Target: CHCH domain-containing protein, from Sarcocystidae: MASVFEARSSFHDLEQCARVAGPQRWEADCHSARQRALQAAADVMTRECGAYGDAFFQCYRHGFRLEGCQGEKSTMQLLRCQQKVSDRVVSL
Starting binder, a 64-residue minibinder: NKEIKELEEKVKKLEKELKEHVEYMMKGPITDEEMMINIRLILEIGLYKKLIKILKKLEAEAKQ

Predicted complex (target, then binder):
Amino acid sequence: MASVFEARSSFHDLEQCARVAGPQRWEADCHSARQRALQAAADVMTRECGAYGDAFFQCYRHGFRLEGCQGEKSTMQLLRCQQKVSDRVVSL
Amino acid sequence: NKEIKELEEKVKKLEKELKEHVEYMMKGPITDEEMMINIRLILEIGLYKKLIKILKKLEAEAKQ
């Protein structure tokens, strides 16, 4: 399955729905399209970025040294990865 | 115009929530739940920013 392709396509469908519905109606009229787009993009982020959460856990299990495995670094890597996926899928 | 301002305020609220959630995540292990919250916030911010851009373009075209 082309998950990145599916996510981009779902976001395009949502955009088209929002253009038709307008600002007053889009949240009500495009709910299903929004949920599909968010889920598809979330699947991509989980697959591509999930390892950054696991990296902290794996580091601590093997080293027992918190200073080398601080959550701040893992969190920033995760955030950067998620932002890159969002940029590819949502396209600002 | 009023609807665009409402969307801009929603983006500001979501950006604040994302900052707070990232700060929360820095203090402990990153679980599946925290990852999903982060994912939803980032995607919603991106979506609303794109909608704002689209609606401003449509408004400008309607003035001709």

Everything said here about structure and binding was computed by prediction; none of it was measured in a laboratory.

**Round 1: G46S**

G46S replaced a glycine in the binder's second helix with serine, and the design was predicted to bind more tightly. Gly46 had made only slight contact with the target's Val90. Ser46 packed against Val90 and added a hydrogen bond to the target's Ser86. A likely reason is that a small polar side chain gave this spot a partner that glycine, with no side chain, could not. G46S entered the template.

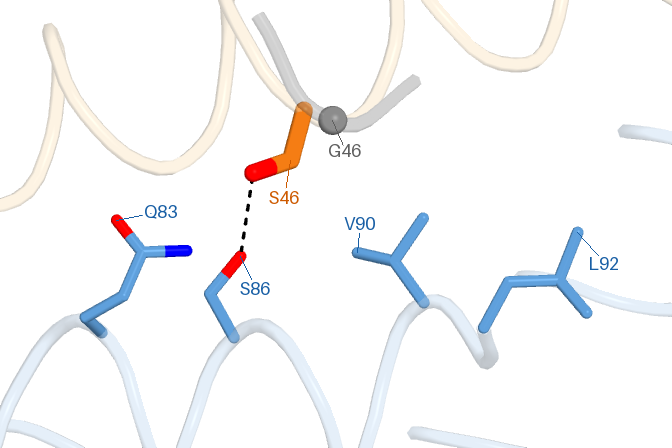
G46S, with the old side chain in gray, the new one in orange and target residues Gln83, Ser86, Val90 and Leu92 in blue. Throughout, dashed lines are the polar contacts of just the one model drawn; the text goes by what most predictions agree on, which may be fewer bonds.

**Round 2: L43W**

L43W put a tryptophan in place of a leucine in the second helix, and the modelled interface deteriorated sharply. Leu43 had packed against the target's Ala41, Ala42 and Met45. With Trp43, the prediction no longer settled on a dependable way for the two proteins to dock, so there were no new contacts worth reading. Tryptophan is much larger than leucine, and the site probably could not take the extra bulk. The template kept Leu43.

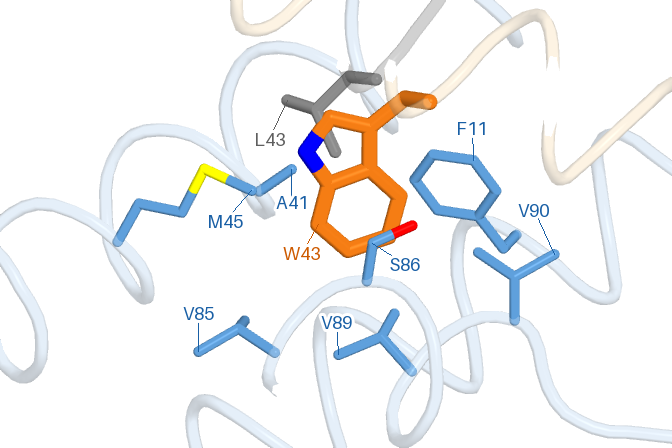
L43W, shown with target residues Phe11, Ala41, Met45, Val85, Ser86, Val89 and Val90.

**Round 3: L55F**

L55F exchanged leucine for phenylalanine near the end of the second helix, and the design was predicted to bind much more tightly. Leu55 had packed on the target's Gly22 and Pro23. Phe55 held both and also reached Ala18 and Trp26. The gain came even though binder Lys50 lost a hydrogen bond to the backbone of Val90. The larger, aromatic side chain probably suited this mostly nonpolar patch better. Phe55 joined the template.

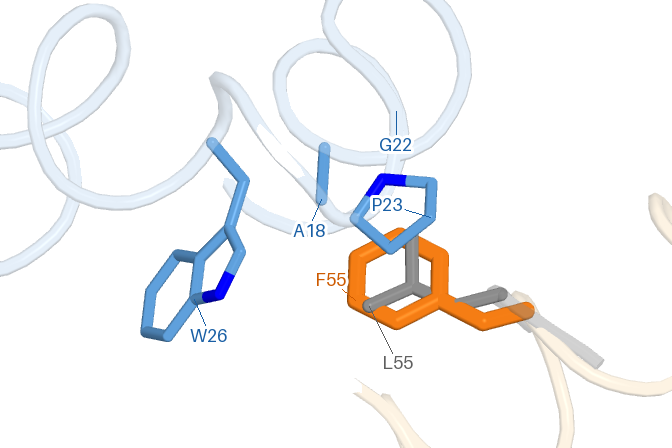
L55F, shown with target residues Ala18, Gly22, Pro23 and Trp26.

**Round 4: F55Y**

F55Y added a hydroxyl group to the new aromatic ring, and predicted binding was essentially unchanged. Tyr55 packed on the same four target residues as Phe55: Ala18, Gly22, Pro23 and Trp26. Its side chain also formed hydrogen bonds to the backbone of Ala18 and Gly22. Those extra bonds brought no visible net gain, which suggests that the shared aromatic packing mattered more. The template stayed with Phe55.

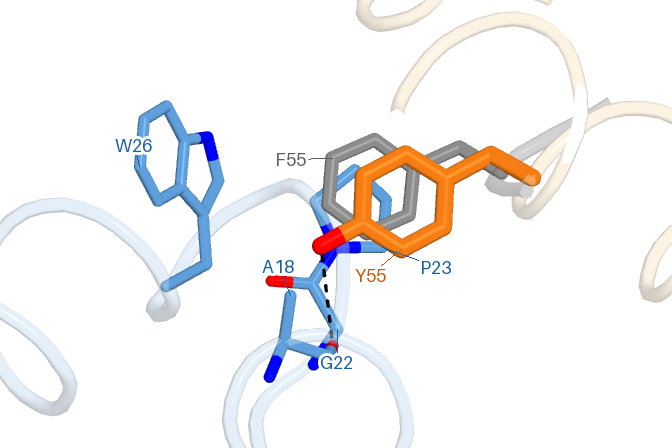
F55Y, shown with target residues Ala18, Gly22, Pro23 and Trp26.

**Round 5: M25I, K53Y and I54D**

This round combined M25I in the first helix with K53Y and I54D in the second, and the design was predicted to bind more weakly. Ile25 kept Met25's packing on the target's Thr75 but lost Leu78. Tyr53 gave up Lys53's hydrogen bond to the backbone of Leu92 and found no steady replacement. Ile54 had packed on Glu15 and Arg19; Asp54 formed a salt bridge with Arg19 but sat near the like-charged Glu15, a probable drawback. The three substitutions were not separated, so none can be blamed alone. All were dropped.

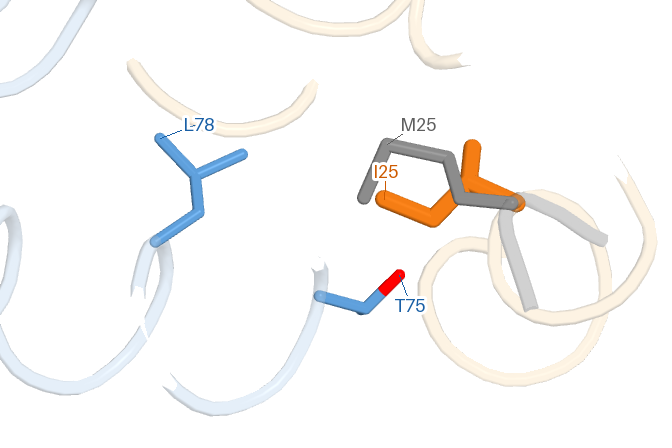
M25I, shown with target residues Thr75 and Leu78.

**Round 6: P29Y and I30F**

P29Y and I30F changed neighboring residues in the loop between the helices, and the modelled interface came out level with the template. Pro29 had packed on the target's Phe56, while Tyr29 made no lasting contact. Phe30 took up Phe56 instead, and kept Ile30's packing on Ser74, Thr75 and Leu78 while losing Gly53. One contact thus passed from one loop residue to the next, which may be why the totals balanced. The template kept Pro29 and Ile30.

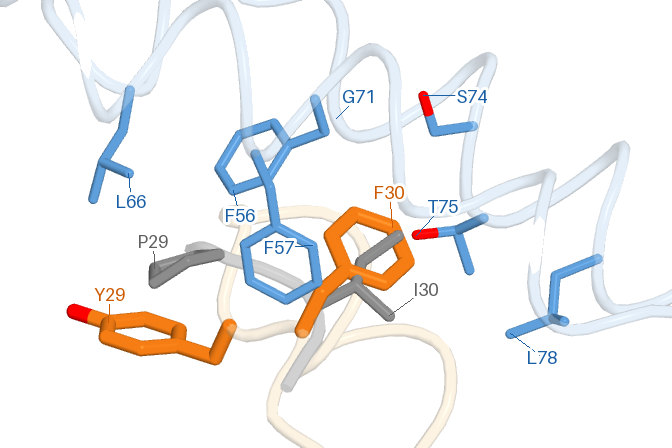
P29Y and I30F, shown with target residues Phe56, Phe57, Leu66, Gly71, Ser74, Thr75 and Leu78.

**Round 7: L58K**

L58K placed a positive charge near the end of the second helix, with no real change in predicted binding. Leu58 had packed on the target's Arg19. Lys58 instead made a hydrogen bond to that residue's backbone. One modest contact replaced another, so this position probably contributes little. Leu58 remained in the template.

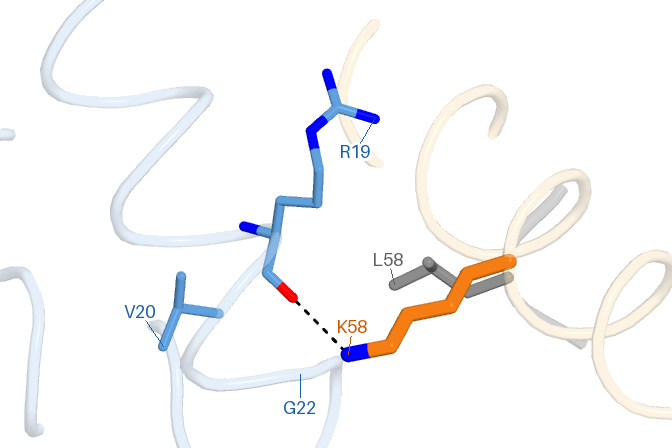
L58K, shown with target residues Arg19, Val20 and Gly22.

**Round 8: M26K and R40Y**

M26K in the first helix was paired with R40Y in the second, and the pair was predicted to bind more tightly. Lys26 still packed on the target's Glu72 and Thr75 but lost Met76. Arg40 had made only slight contact with Leu38, whereas Tyr40 packed on Ala42. Binder Leu43 also gained packing on Leu38. An aromatic side chain may suit the nonpolar surface near position 40 better than a charged one, but this round could not divide the credit. Both substitutions entered the template.

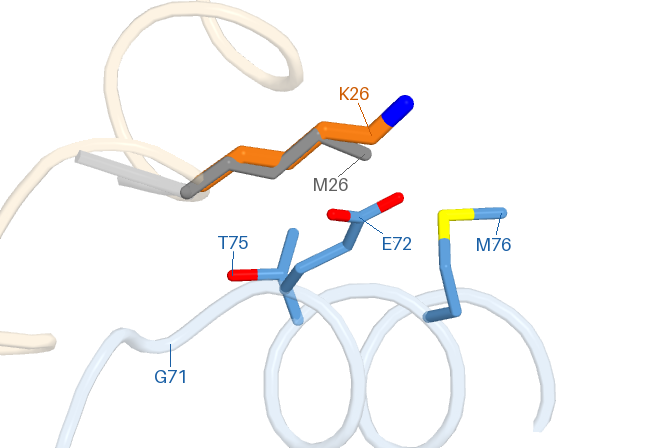
M26K, shown with target residues Gly71, Glu72, Thr75 and Met76.

**Round 9: N38S, Y48H and K53R**

N38S, Y48H and K53R all fell in the second helix, and together they improved the modelled interface. Ser38 preserved Asn38's hydrogen bond to the target's Gln82. Tyr48 had packed on Trp26 and bonded to Arg34, while His48 only grazed both. Arg53 lost Lys53's hydrogen bond to the backbone of Leu92. The direct contacts therefore do not explain the gain. Elsewhere, binder Leu7 began packing on Trp26, and Lys26 formed a salt bridge with Glu72. All three substitutions were carried forward, with their separate effects unknown.

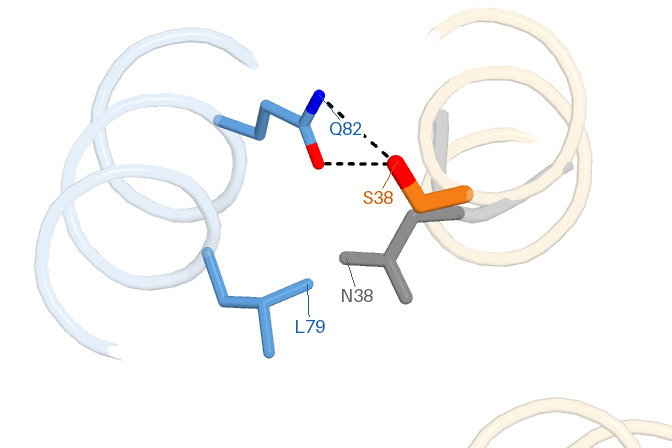
N38S, shown with target residues Leu79 and Gln82.

**Round 10: G28N and I39T**

G28N in the loop came with I39T in the second helix, and predicted binding held steady. Gly28's slight contact with the target's Phe56 disappeared with Asn28. Thr39 kept Ile39's packing on Ala42 and Met45, and exchanged packing on Gln82 for a hydrogen bond to it. Threonine can both pack and hydrogen-bond, which may be why it served about as well here. The template retained Gly28 and Ile39.

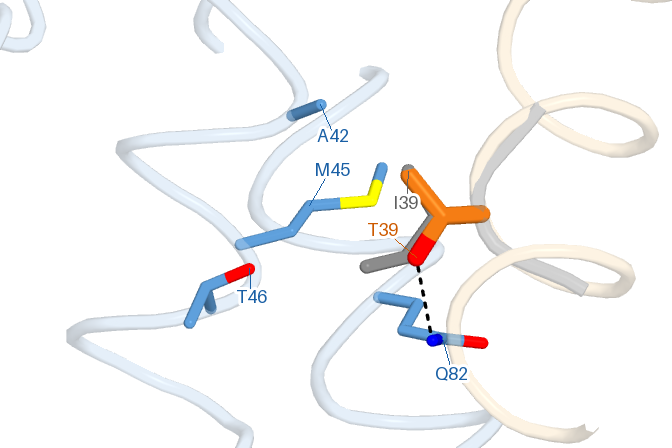
I39T, shown with target residues Ala42, Met45, Thr46 and Gln82.

**Round 11: G28L, R53F and F55L**

G28L, R53F and F55L were introduced together, and the design was predicted to bind far more weakly. Leu28 had no steady contact. Phe53 gained packing on the target's Leu92, but Leu55 kept only Pro23 from Phe55's set of Ala18, Gly22, Pro23 and Trp26. Losing the aromatic ring at position 55 is a plausible contributor, in keeping with round 3, although the other two substitutions may have added to the damage. None was kept.

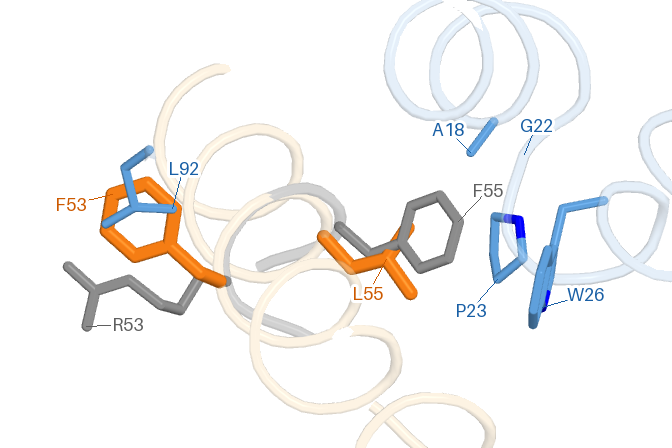
R53F and F55L, shown with target residues Ala18, Gly22, Pro23, Trp26 and Leu92.

**Round 12: L58D**

L58D brought a negative charge to the position tested in round 7, and the modelled interface was again about as good as the template's. Leu58 had only brushed the target's Arg19, while Asp58 formed a salt bridge with it. The opposite charges paired as expected, yet without a net predicted benefit. With lysine also neutral here, position 58 looks tolerant. Leu58 stayed.

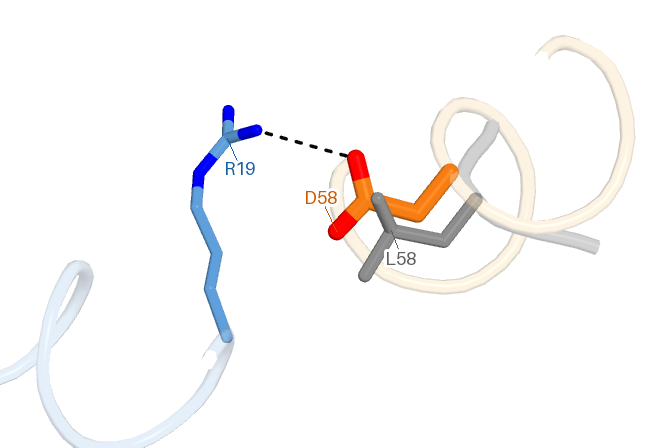
L58D, shown with target residue Arg19.

**Round 13: Y40F and F55Q**

Y40F and F55Q, both in the second helix, were predicted to weaken binding. Phe40 kept Tyr40's packing on the target's Leu38 but lost Ala42. Gln55 retained only a slight touch on Pro23, giving up Ala18, Gly22 and Trp26. A polar, nonaromatic side chain is probably a poor match for that patch, though Y40F may have shared in the loss. The template kept Tyr40 and Phe55.

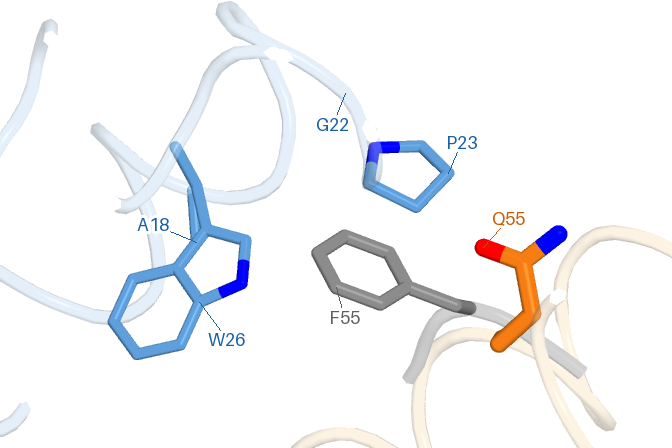
F55Q, shown with target residues Ala18, Gly22, Pro23 and Trp26.

**Round 14: F55G**

F55G removed the side chain at position 55 altogether, and the design was predicted to bind more weakly. Phe55's packing on the target's Ala18, Gly22, Pro23 and Trp26 shrank to faint contact with Pro23 and Trp26. Because this substitution was made alone, the loss can be assigned to it, most likely through the missing aromatic bulk. Phe55 was retained.

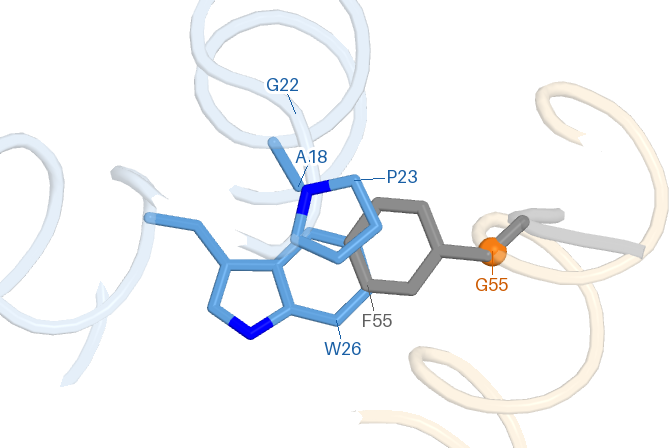
F55G, shown with target residues Ala18, Gly22, Pro23 and Trp26.

**Round 15: S38Y**

S38Y set a large aromatic residue where a small polar one had been, and the modelled interface deteriorated. Ser38 had hydrogen-bonded to the target's Gln82; Tyr38 only packed on it. Packing also disappeared nearby, between binder Val22 and Leu79, Met25 and Thr75, and Ile30 and Leu78. Tyrosine's size may have disturbed these neighbors. Ser38 remained.

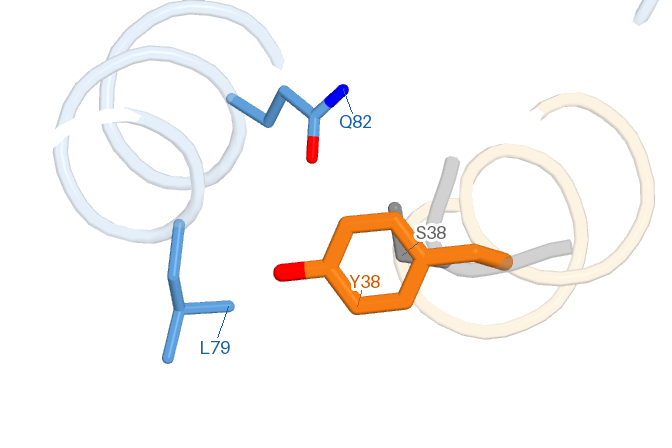
S38Y, shown with target residues Leu79 and Gln82.

**Round 16: E3H, E44Y and K50Q**

E3H in the first helix joined E44Y and K50Q in the second, and predicted binding weakened greatly. The binder also docked in a different pose, so contacts cannot be compared one for one. Tyr44 had no steady contact in place of Glu44's salt bridge with the target's Arg34. Gln50 bonded to Ser86 but lost Lys50's salt bridge with Glu15. His3 left Pro23 and Gln24 for Trp26, Glu27 and Arg34. Losing two charge pairs may have hurt, but the substitutions were not tested separately. The template was unchanged.

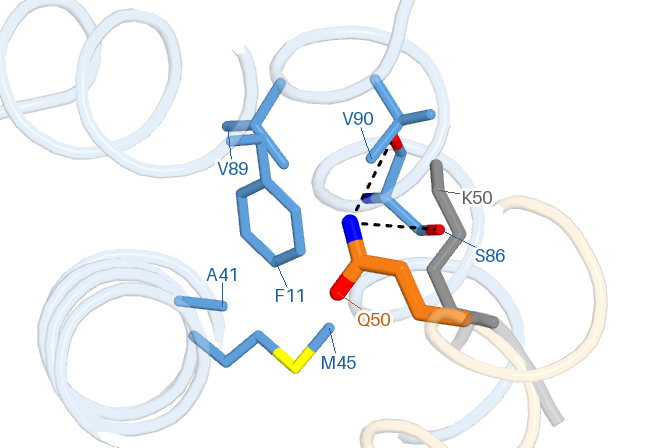
K50Q, with the old binder laid onto the new pose, shown with target residues Phe11, Ala41, Met45, Ser86, Val89 and Val90.

**Round 17: L7E, K26E and E44Y**

L7E and K26E in the first helix, with E44Y in the second, were predicted to bind more weakly. Glu7 lost Leu7's packing on the target's Trp26 and lay near Glu27, another negative charge. Glu26 still packed on Glu72 and Thr75, but like charges now faced each other where Lys26 had made a salt bridge. Tyr44 kept packing on Leu38 without Glu44's salt bridge to Arg34. Mismatched charge is the likely theme, with no single culprit identified. All three were set aside.

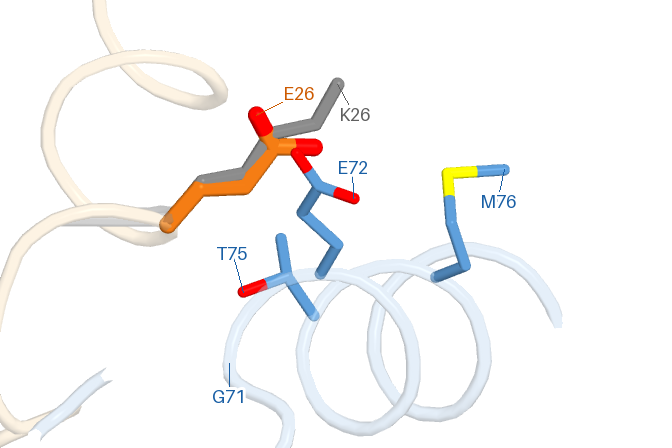
K26E, shown with target residues Gly71, Glu72, Thr75 and Met76.

**Round 18: K26M**

K26M restored the starting residue in the first helix, and predicted binding barely moved. Met26 gave up the salt bridge with the target's Glu72 but regained packing on Met76, while keeping Glu72 and Thr75. The trade between charge pairing and nonpolar packing appears roughly even. This also suggests that Lys26 was not the main source of the gain in round 8, although the template had changed since then. Lys26 stayed.

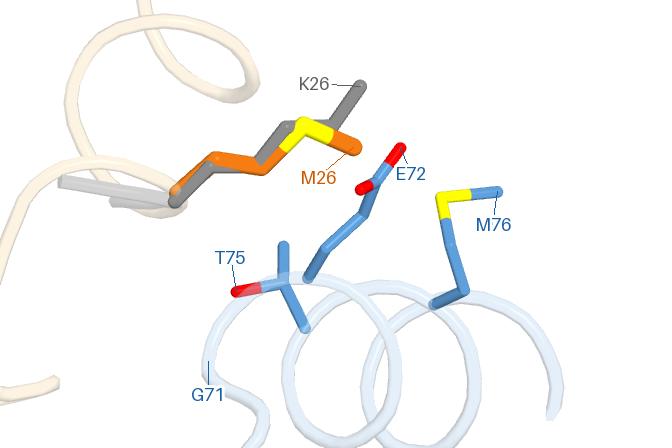
K26M, shown with target residues Gly71, Glu72, Thr75 and Met76.

**What this target wants from a binder**

The best design overall was the template left by round 9, predicted to bind far more tightly than the starting binder: NKEIKELEEKVKKLEKELKEHVEYMKKGPITDEEMMISIYLILEISLHKKLIRIFKKLEAEAKQ

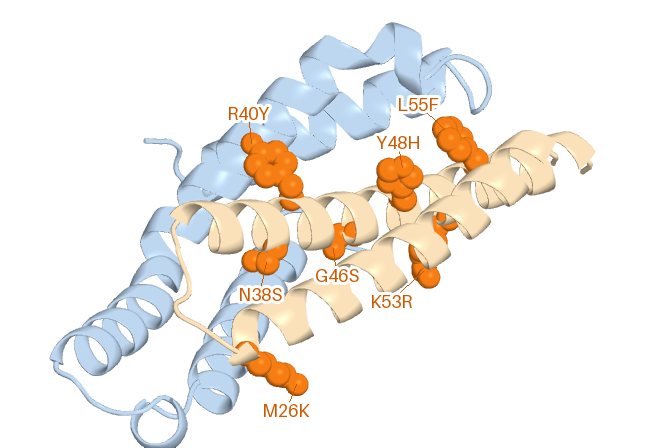
The whole final complex, with the target in pale blue, the binder in pale orange and the side chains that differ from the start as orange spheres.

The clearest lesson concerns binder position 55. The predictions favor an aromatic side chain against the target's Ala18, Gly22, Pro23 and Trp26. Phenylalanine and tyrosine scored alike, glycine alone was worse, and leucine and glutamine fell short in the combinations that included them.

Along the middle of the second helix, size matters. The predictions favor leucine over tryptophan at position 43, facing Ala41 and Met45, and small polar residues at 46, near Ser86, and at 38, near Gln82. Tyrosine at 38 was unfavorable. At position 40, tyrosine arrived with a gain, but its own share is unproven.

Charge should complement the target. Glu44 pairs with Arg34, and Lys50 with Glu15; designs that lost these pairs were predicted to be weaker, though always with other changes present. Near Glu72, position 26 accepts lysine or methionine, while glutamate is best avoided, with the same caution. Leu7 and Ile54 also look worth keeping, since acidic replacements appeared only in weaker combinations.

Some positions are forgiving. Position 58 took leucine, lysine or aspartate with little predicted difference, and the loop pair at 29 and 30 tolerated larger aromatic residues. Effort is better spent on the aromatic contact at 55, on modest side chains where the helices lie close, and on matched charges around them.